Engineer: How does a nanobody grip a surface that mixes charged side chains, exposed backbone and small hydrophobic patches? The target is the cyclic AMP phosphodiesterase CpdA from Pseudomonadota.

Target: MLIAHISDFHVFSDKPETPLVRLDAERVARRVVADLAAFAPRLDAIALTGDLTDAGSAQDYALLQDILAPLSMPVFVVPGNHDRRYALRAAFADRLPFSDSSYLNYETRIGGLKVLALDTLIEGRGDGALVPESLVWLAERLPAGGTEPALVLLHHPPFPSGIQSLDKAALTAGRSEIARLVREYRGPLTILAGHIHRPFQATWNGAHCAVAGSPAFQMALYLTPTPHEPSLVSEPYAYYVYRFEDGNVAVHTRYVYLDD

Starting nanobody: QVQLVESGGGLVQPGRSLRLSCAASGYDLRLSAVAWYRQAPGKQRELVASIFFDGSTKYADSVKGRFTISRDNGKNTVYLQMNSLKPEDTAVYYCNVGYGKYWGQGTQVTVSS

The predicted pose of the binder on its target:
Amino acid sequence: MLIAHISDFHVFSDKPETPLVRLDAERVARRVVADLAAFAPRLDAIALTGDLTDAGSAQDYALLQDILAPLSMPVFVVPGNHDRRYALRAAFADRLPFSDSSYLNYETRIGGLKVLALDTLIEGRGDGALVPESLVWLAERLPAGGTEPALVLLHHPPFPSGIQSLDKAALTAGRSEIARLVREYRGPLTILAGHIHRPFQATWNGAHCAVAGSPAFQMALYLTPTPHEPSLVSEPYAYYVYRFEDGNVAVHTRYVYLDD
Amino acid sequence: QVQLVESGGGLVQPGRSLRLSCAASGYDLRLSAVAWYRQAPGKQRELVASIFFDGSTKYADSVKGRFTISRDNGKNTVYLQMNSLKPEDTAVYYCNVGYGKYWGQGTQVTVSS
């Protein structure tokens, strides 16, 4: 089973709210989607881990839907801090089994893999949270001692990158509770996130974790343990392809040239 | 080429039933999300029901308990069973796939005494 991990498209229909976002964010998002649609063998699903749009307007989501239209496989989305919960739900409610709650949590399945998508959005803030309702929802679906292979999707990573300025603005509430749920789960567990705008992988509480990069802009690697302002870097863009087979997970980096 | 063809609409009295069909060519409905929408005269198009790729379903509050979306394996067809029809269900009904890209031509449902 093949699942691609992409994140942080930051598409906008008029102007970006974020000064860092490429003015051609639509074009590069379409380039990435064209690569995904042409990938062989066909991808079984795509995880798109938030910041789908830069401003979360209805027009931004209409543009995103047009960008995604060449894809025939499921696209699992979650909200990022640049998304708007009401508009995102309106755009995807016909495609994704959102819970009846105001939060955009949902459970689904692909092959033998349980997919748990989480809403970490705090509207009006850059950081994220798992509220008590969402933690209860997750605990019911990741029970202690559970053995099913599971895939967790969220925008704000609960696991550190080691880039202190970015980590402190990631998941700022509910981190210890999700850590406990992950630690107590016995089955194979993969956690995919975005937000950092820099691809990395981690082992965290026994789970395989990854953040996908962004085609819209990229953050510099800064692991020095001193205060710093986050800075941009120009590095090659890539997304991850996950191969799940017989309890094995292989992760491949797929490079896409965004500029000609 | 993706084609969606809706059928099964008509004129019926309140309290009666209709079954709408959405047949696809060039698109596999069995493993995809399919949505039914409706548009009444002078109103915006609204979501009525969805069947998701895992076979789970969801309904608008206005139709819960009366409408049932289902999928026919082997015919590449999705259905909307509409029971206990009301005058406010009068609309053109459309099926949709491809994140809003592919629409059928619609089928008229008229509920009138």
């Amino acid at each position: 089973m093949l699942i691609a991990h992409i994140s942080d498209f930051h598409v906008f229909s008029d102007k970006p709210e974020t000064p860092l976002v490429r003015l051609d964010a639509e074009r590069v998002a379409r380039r990435v989607v064209a690569d995904l649609a042409a990938f062989a063998p066909r991808l079984d699903a795509i995880a798109l881990t938030g910041d789908l749009t830069d401003a979360g307007s209805a027009q931004d989501y209409a543009l995103l839907q047009d960008i995604l239209a060449p894809l025939s496989m499921p696209v699992f989305v979650v909200p990022g801090n640049h998304d708007r919960r009401y508009a995102l739900r309106a755009a995807f409610a016909d495609r994704l089994p959102f819970s009846d709650s105001s939060y955009l949590n949902y459970e689904t399945r692909i092959g033998g893999l349980k997919v748990l998508a989480l809403d970490t959005l705090i509207e009006g803030r850059g950081d994220g949270a798992l509220v008590p309702e969402s933690l209860v929802w997750l605990a019911e679906r990741l029970p202690a001692g559970g053995t099913e292979p599971a895939l967790v999707l969220l925008h704000h990573p609960p696991f550190p990158s080691g880039i202190q300025s970015l980590d402190k603005a990631a998941l700022t509430a509910g981190r210890s509770e999700i850590a406990r749920l992950v630690r107590e789960y016995r089955g194979p567990l993969t956690i995919l996130a975005g937000h950092i705008h820099r691809p990395f992988q981690a082992t965290w509480n026994g789970a395989h974790c990854a953040v996908a990069g962004s085609p819209a802009f990229q953050m510099a690697l800064y692991l020095t343990p001193t205060p710093h302002e986050p800075s941009l870097v120009s590095e090659p863009y890539a997304y991850y392809v996950y191969r799940f087979e017989d309890g094995n997970v292989a992760v491949h980096t797929r490079y896409v040239y965004l500029d000609d | 080429q993706v084609q969606l063809v809706e059928s099964g609409g008509g004129l019926v009295q309140p309290g009666r039933s209709l079954r709408l069909s959405c047949a696809a060519s060039g698109y596999d409905l069995r493993l995809s999300a399919v949505a039914w929408y409706r548009q009444a005269p002078g109103k915006q198009r609204e979501l009525v029901a969805s069947i998701f790729f895992d076979g789970s379903t969801k309904y608008a509050d206005s139709v819960k308990g009366r409408f049932t979306i289902s999928r026919d394996n082997g015919k590449n067809t999705v259905y909307l069973q509409m029971n206990s029809l009301k005058p406010e269900d009068t609309a053109v009904y459309y099926c949709n796939v491809g994140y809003g890209k592919y629409w059928g031509q619609g089928t008229q449902v008229t509920v009138s005494s």

Analyst: Polar groups that lose their water need new partners, while nonpolar patches need a close fit. All structures and binding outcomes here are computed, not measured. Numbering runs sequentially along each chain, without an antibody scheme.

Engineer: In the binder's CDR2, Ser50 lies against target Asp94 and hydrogen-bonds to its backbone. Does S50I hurt binding?

Analyst: Yes, predicted binding suffers badly, and no reliable pose emerges. Isoleucine lacks the hydroxyl and probably crowds this spot.

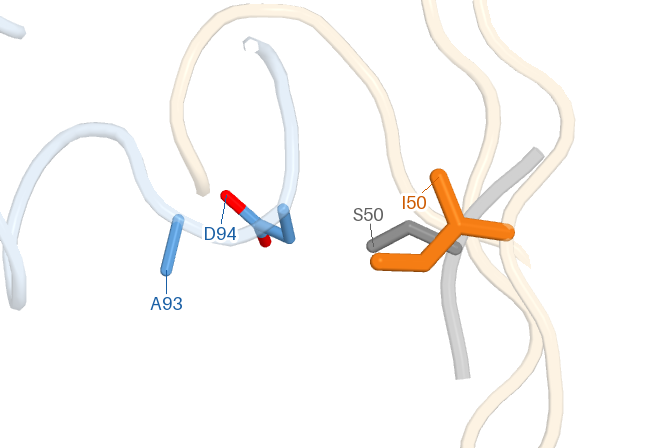
S50I beside target Ala93 and Asp94, with the old side chain gray, the new one orange and target residues blue. These views use one predicted model apiece and draw its polar contacts as dashes; the discussion ignores those that don't recur across predictions.

Engineer: What happens if S50N keeps that same contact polar?

Analyst: Predicted binding decreases sharply, again without a dependable pose. Serine's small size may matter as well as its polarity. The starting design stays.

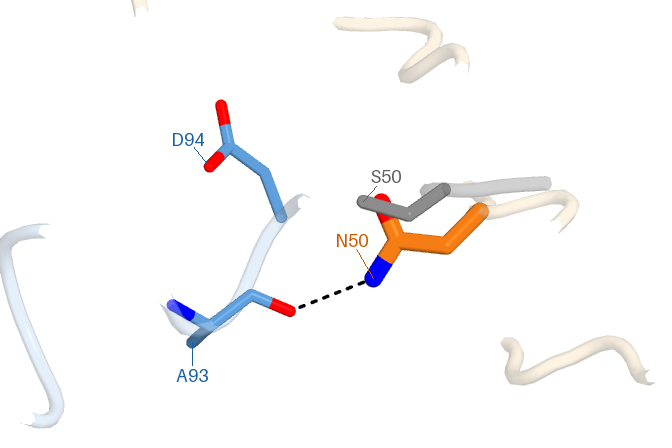
S50N beside target Ala93 and Asp94.

Engineer: Binder Leu31 in CDR1 has no lasting contact, while Phe53 in CDR2 rests on target Pro74, Phe76 and Thr108. True or false: L31S+F53H would favor binding.

Analyst: True, as modelled, and both edits carry forward. Ser31 hydrogen-bonds to target Arg42. His53 keeps the ring's packing and adds hydrogen bonds to target Thr108 and the Arg109 backbone. These polar contacts probably help, though neither edit can take sole credit.

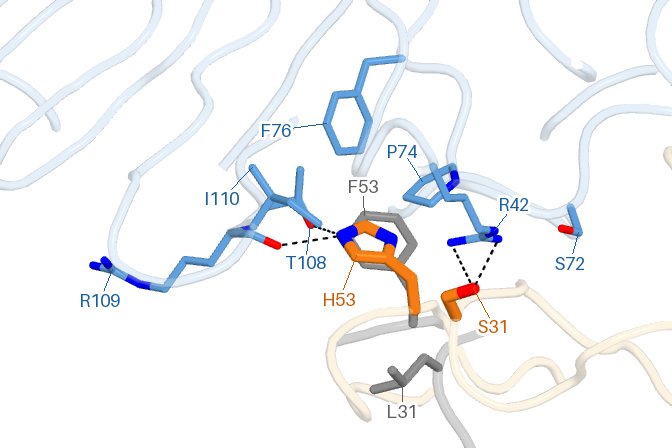
L31S+F53H with target Arg42, Pro74, Phe76, Thr108 and Arg109.

Engineer: Binder Ser32 only grazes target Ser72. Judge the S32N mutant: does binding drop?

Analyst: No, predicted binding climbs, making this the best design so far. Asn32 hydrogen-bonds to the backbone of target Met73 and meets Pro74, while binder Ser31 gains a bond to the target's Ser72 backbone. The longer amide seems to bridge a gap.

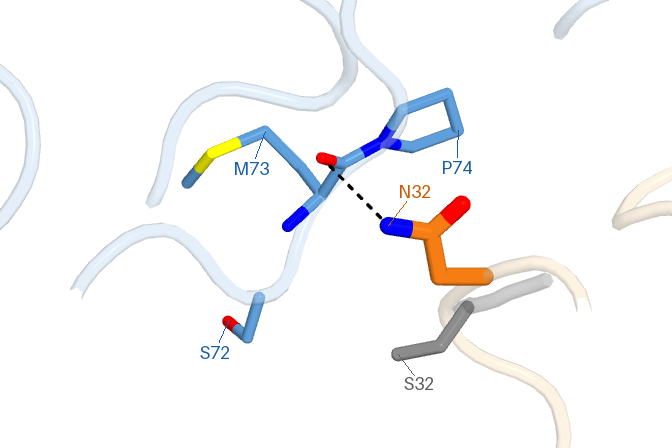
S32N with target Ser72, Met73 and Pro74.

Engineer: With Asn32 now contacting target Met73 and Pro74, what's the effect of N32W?

Analyst: Negative, by prediction. Tryptophan spreads over target Met73, Pro74, Val75 and Arg95 and bonds to the Arg95 backbone. However, both this position and binder Tyr99 lose hydrogen bonds to the Met73 backbone, which extra packing apparently cannot repay.

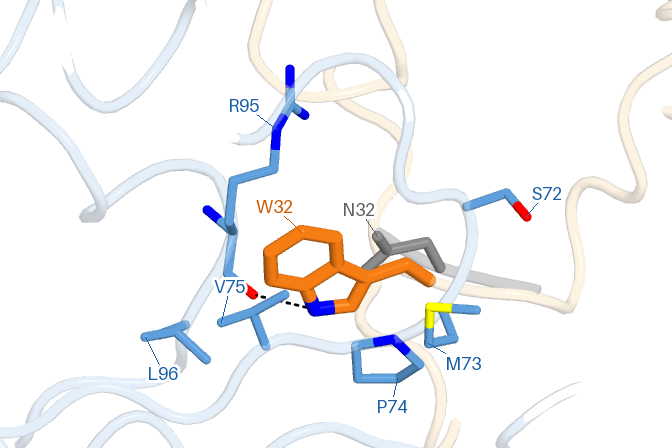
N32W with target Met73, Pro74, Val75 and Arg95.

Engineer: In CDR3, Tyr99 bonds to the backbone of target Met73 and Val75 and nestles against Val75, Phe92 and Arg95. Binder Lys101 touches target Ala69. Suppose Y99W+K101L goes in?

Analyst: Binding is expected to weaken greatly. Trp99 retains the packing and extends it, but bonds to the backbone of target Leu68 and Leu71 instead. Leu101 still touches Ala69. Either the shifted bonds or the lost charge could be responsible.

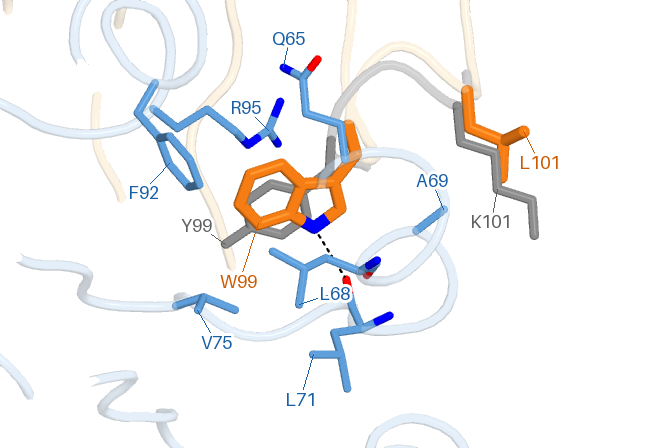
Y99W+K101L with target Leu68, Ala69, Leu71, Val75, Phe92 and Arg95.

Engineer: Binder Ala35 brushes target Asp94 and Arg95. Binder Lys58 forms a salt bridge with target Asp100 and bonds to the Phe98 backbone. Does A35Q+K58Q hurt?

Analyst: Yes, predicted binding falls steeply, with no trustworthy pose. Glutamine cannot supply the salt bridge and may be too large at position 35, but the two effects are not separated.

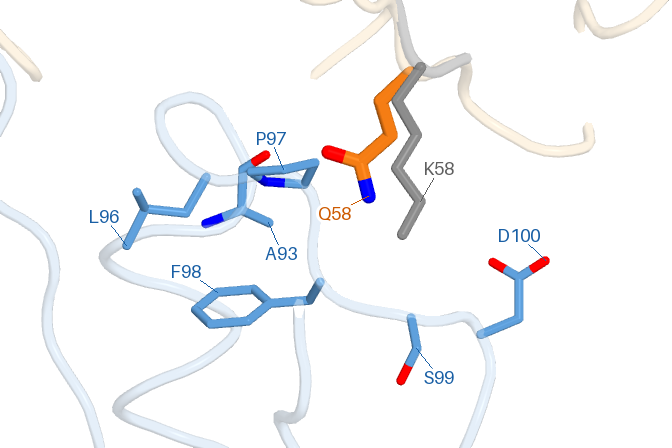
K58Q near target Phe98 and Asp100, with the mutant laid onto the earlier design's pose.

Engineer: Binder Asn32 still bonds to the target's Met73 backbone and meets Pro74. What happens with N32D?

Analyst: Computed binding decreases. Asp32 merely skims target Ser72, Met73 and Pro74. Aspartate has a similar shape but lacks the amide's hydrogen-bond donor, suggesting that donation matters here. Asn32 stays.

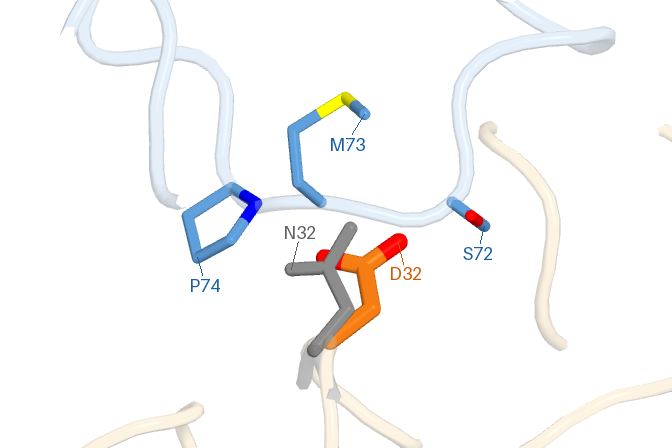
N32D with target Ser72, Met73 and Pro74.

Engineer: Binder Ser50 bonds to the target's Asp94 backbone, and binder Gly100 hardly reaches target Arg95. True or false: S50D+G100L would favor binding.

Analyst: False; it is predicted to disfavor binding strongly, and the pose is uncertain. Aspartate may repel Asp94, and leucine may strain CDR3. The result fits a need for serine at position 50 without isolating it.

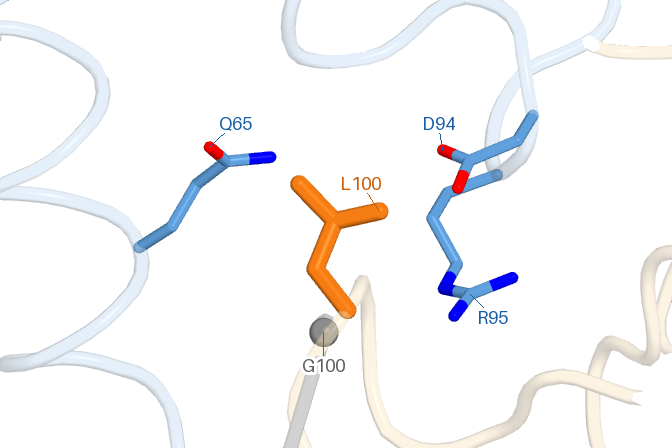
G100L near target Gln65, Asp94 and Arg95, with the mutant laid onto the earlier design's pose.

Engineer: Tyr27 in CDR1 makes glancing contact with target Ser72. Does binding drop with Y27H?

Analyst: No, it holds about steady in the prediction. Histidine touches Ser72 just as lightly, so little seems at stake. Tyr27 is retained.

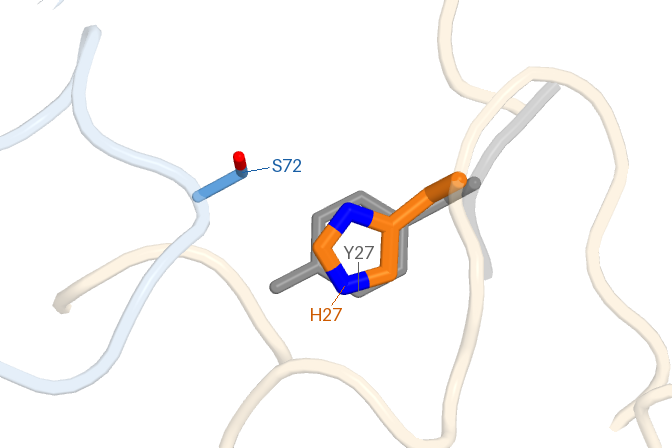
Y27H beside target Ser72.

Engineer: Tyr102 in CDR3 has no consistent target contact. What's the effect of Y102R?

Analyst: Positive, as computed, and it joins the best design so far. Arg102 has no consistent contact either, so direct interactions don't explain the gain. Elsewhere, the backbones of binder Ala33 and Gly98 gain hydrogen bonds to target Arg95, and binder Tyr27 gains one to the target's Ser72 backbone. Binder Asn96 and Tyr99 each give up a bond, and Ser50 loses packing. The benefit may be indirect.

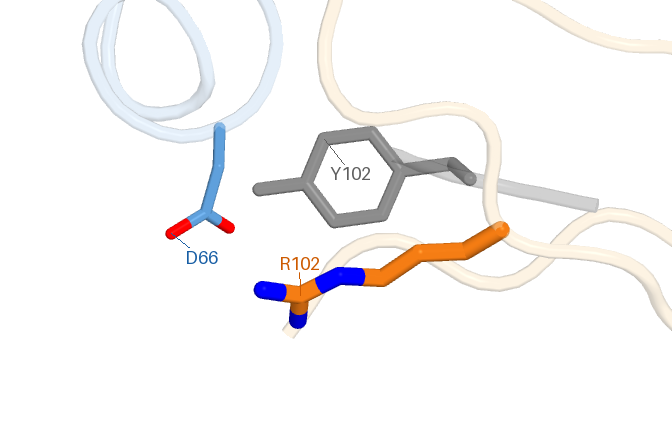
Y102R near target Asp66, with the old binder laid onto the new pose.

Engineer: Binder Asn32 holds target Met73 and Pro74, and binder Asn96 bonds through its backbone to target Arg95. Suppose N32D+N96P is introduced?

Analyst: Binding is predicted to weaken. Asp32 gains a salt bridge with Arg95 but loses the Met73 bond, and Pro96 makes no stable contact. Binder Tyr27 and Ala33 also lose hydrogen bonds. New charge pairing apparently cannot offset these losses.

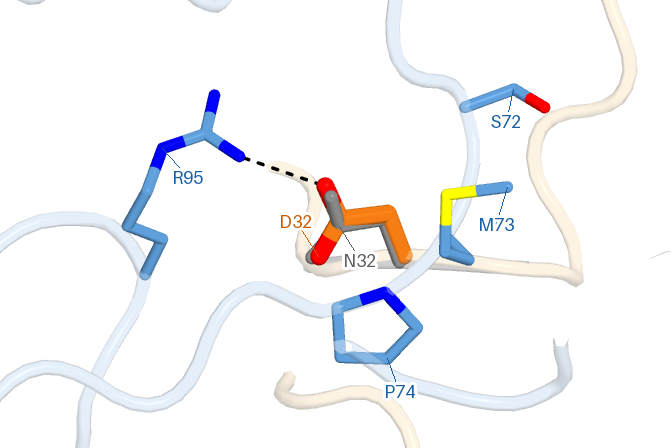
N32D with target Ser72, Met73, Pro74 and Arg95.

Engineer: Binder Val34 grazes target Arg95, while binder Phe52 covers target Arg95, Leu96 and Pro97. Does V34H+F52L hurt?

Analyst: Yes, severely, according to the prediction. Leu52 misses target Leu96, His34 finds no steady partner, and binder Asn32 lets go of target Met73 and Pro74. The missing aromatic face, a disturbed CDR1, or both could explain it.

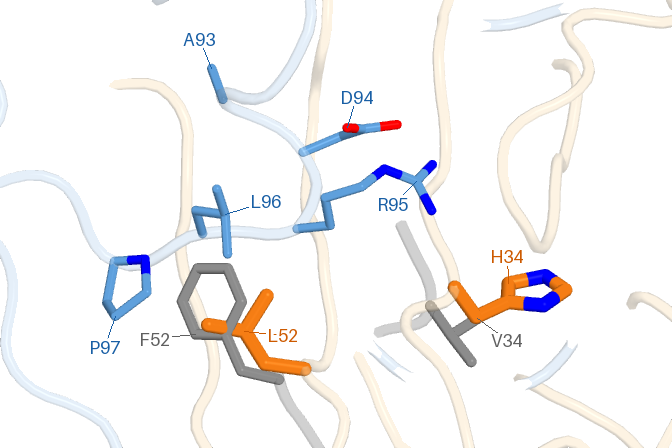
V34H+F52L with target Arg95, Leu96 and Pro97.

Engineer: Binder Ser31 bonds to the target's Ser72 backbone. What happens with S31A?

Analyst: Modelled binding stays roughly put. Alanine only brushes target Arg42 and Ser72 through Pro74, so the hydroxyl looks dispensable. The best design so far keeps serine.

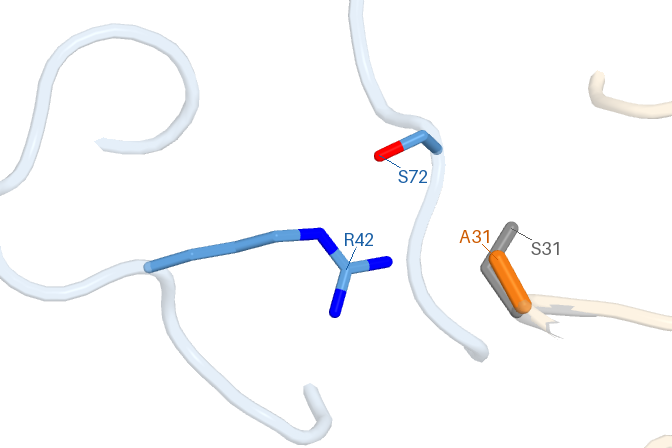
S31A with target Arg42 and Ser72.

Engineer: Ser31 has that same bond, while binder Tyr99 sits among target Gln65, Leu68, Val75, Phe92 and Arg95, bonding to the Val75 backbone. True or false: S31Q+Y99K would favor binding.

Analyst: False; predicted binding is far weaker. Lys99 contacts only target Ala69, Gln31 leans on target Ser72, and binder Tyr27 and Asn32 lose contacts. Vacating the tyrosine's largely hydrophobic niche is a plausible cause, though Gln31 may contribute.

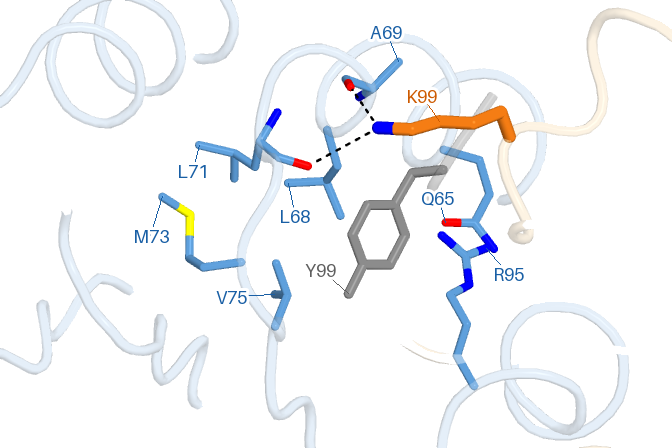
Y99K with target Gln65, Leu68, Ala69, Val75 and Arg95.

Engineer: Which design is best overall?

Analyst: The one carrying L31S+S32N+F53H+Y102R. It is predicted to bind far better than the start, with a confidently modelled interface.

Final sequence: QVQLVESGGGLVQPGRSLRLSCAASGYDLRSNAVAWYRQAPGKQRELVASIFHDGSTKYADSVKGRFTISRDNGKNTVYLQMNSLKPEDTAVYYCNVGYGKRWGQGTQVTVSS

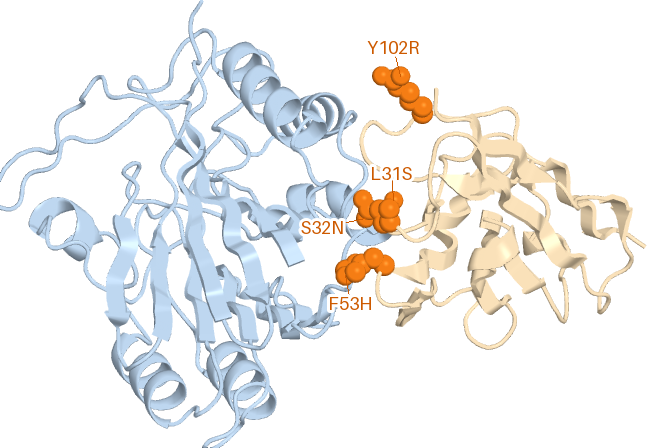
The final complex, with the target pale blue, the binder pale orange and side chains that differ from the start as orange spheres.

Engineer: What does this target want from a binder?

Analyst: The predictions favor well-placed hydrogen bonds to its exposed backbone, supported by aromatic packing. On the binder, that means a small serine at 50 and a neutral amide at 32. The favored design also keeps Phe52 over target Arg95 to Pro97, His53 by target Thr108, Lys58 against target Asp100, and Tyr99 by target Val75 and Phe92, although these positions change only in paired edits. Binder Tyr37 and Lys101 engage target Asp94, while binder backbone groups hold target Arg95.

Binder positions 27 and 31 tolerate modest changes, and arginine is favored at 102 without a clear contact. The predictions argue against enlarging Ser50, placing bulk or negative charge at 32 and, less certainly, replacing Phe52, Lys58 or Tyr99. Extra contacts alone are no guarantee of better predicted binding.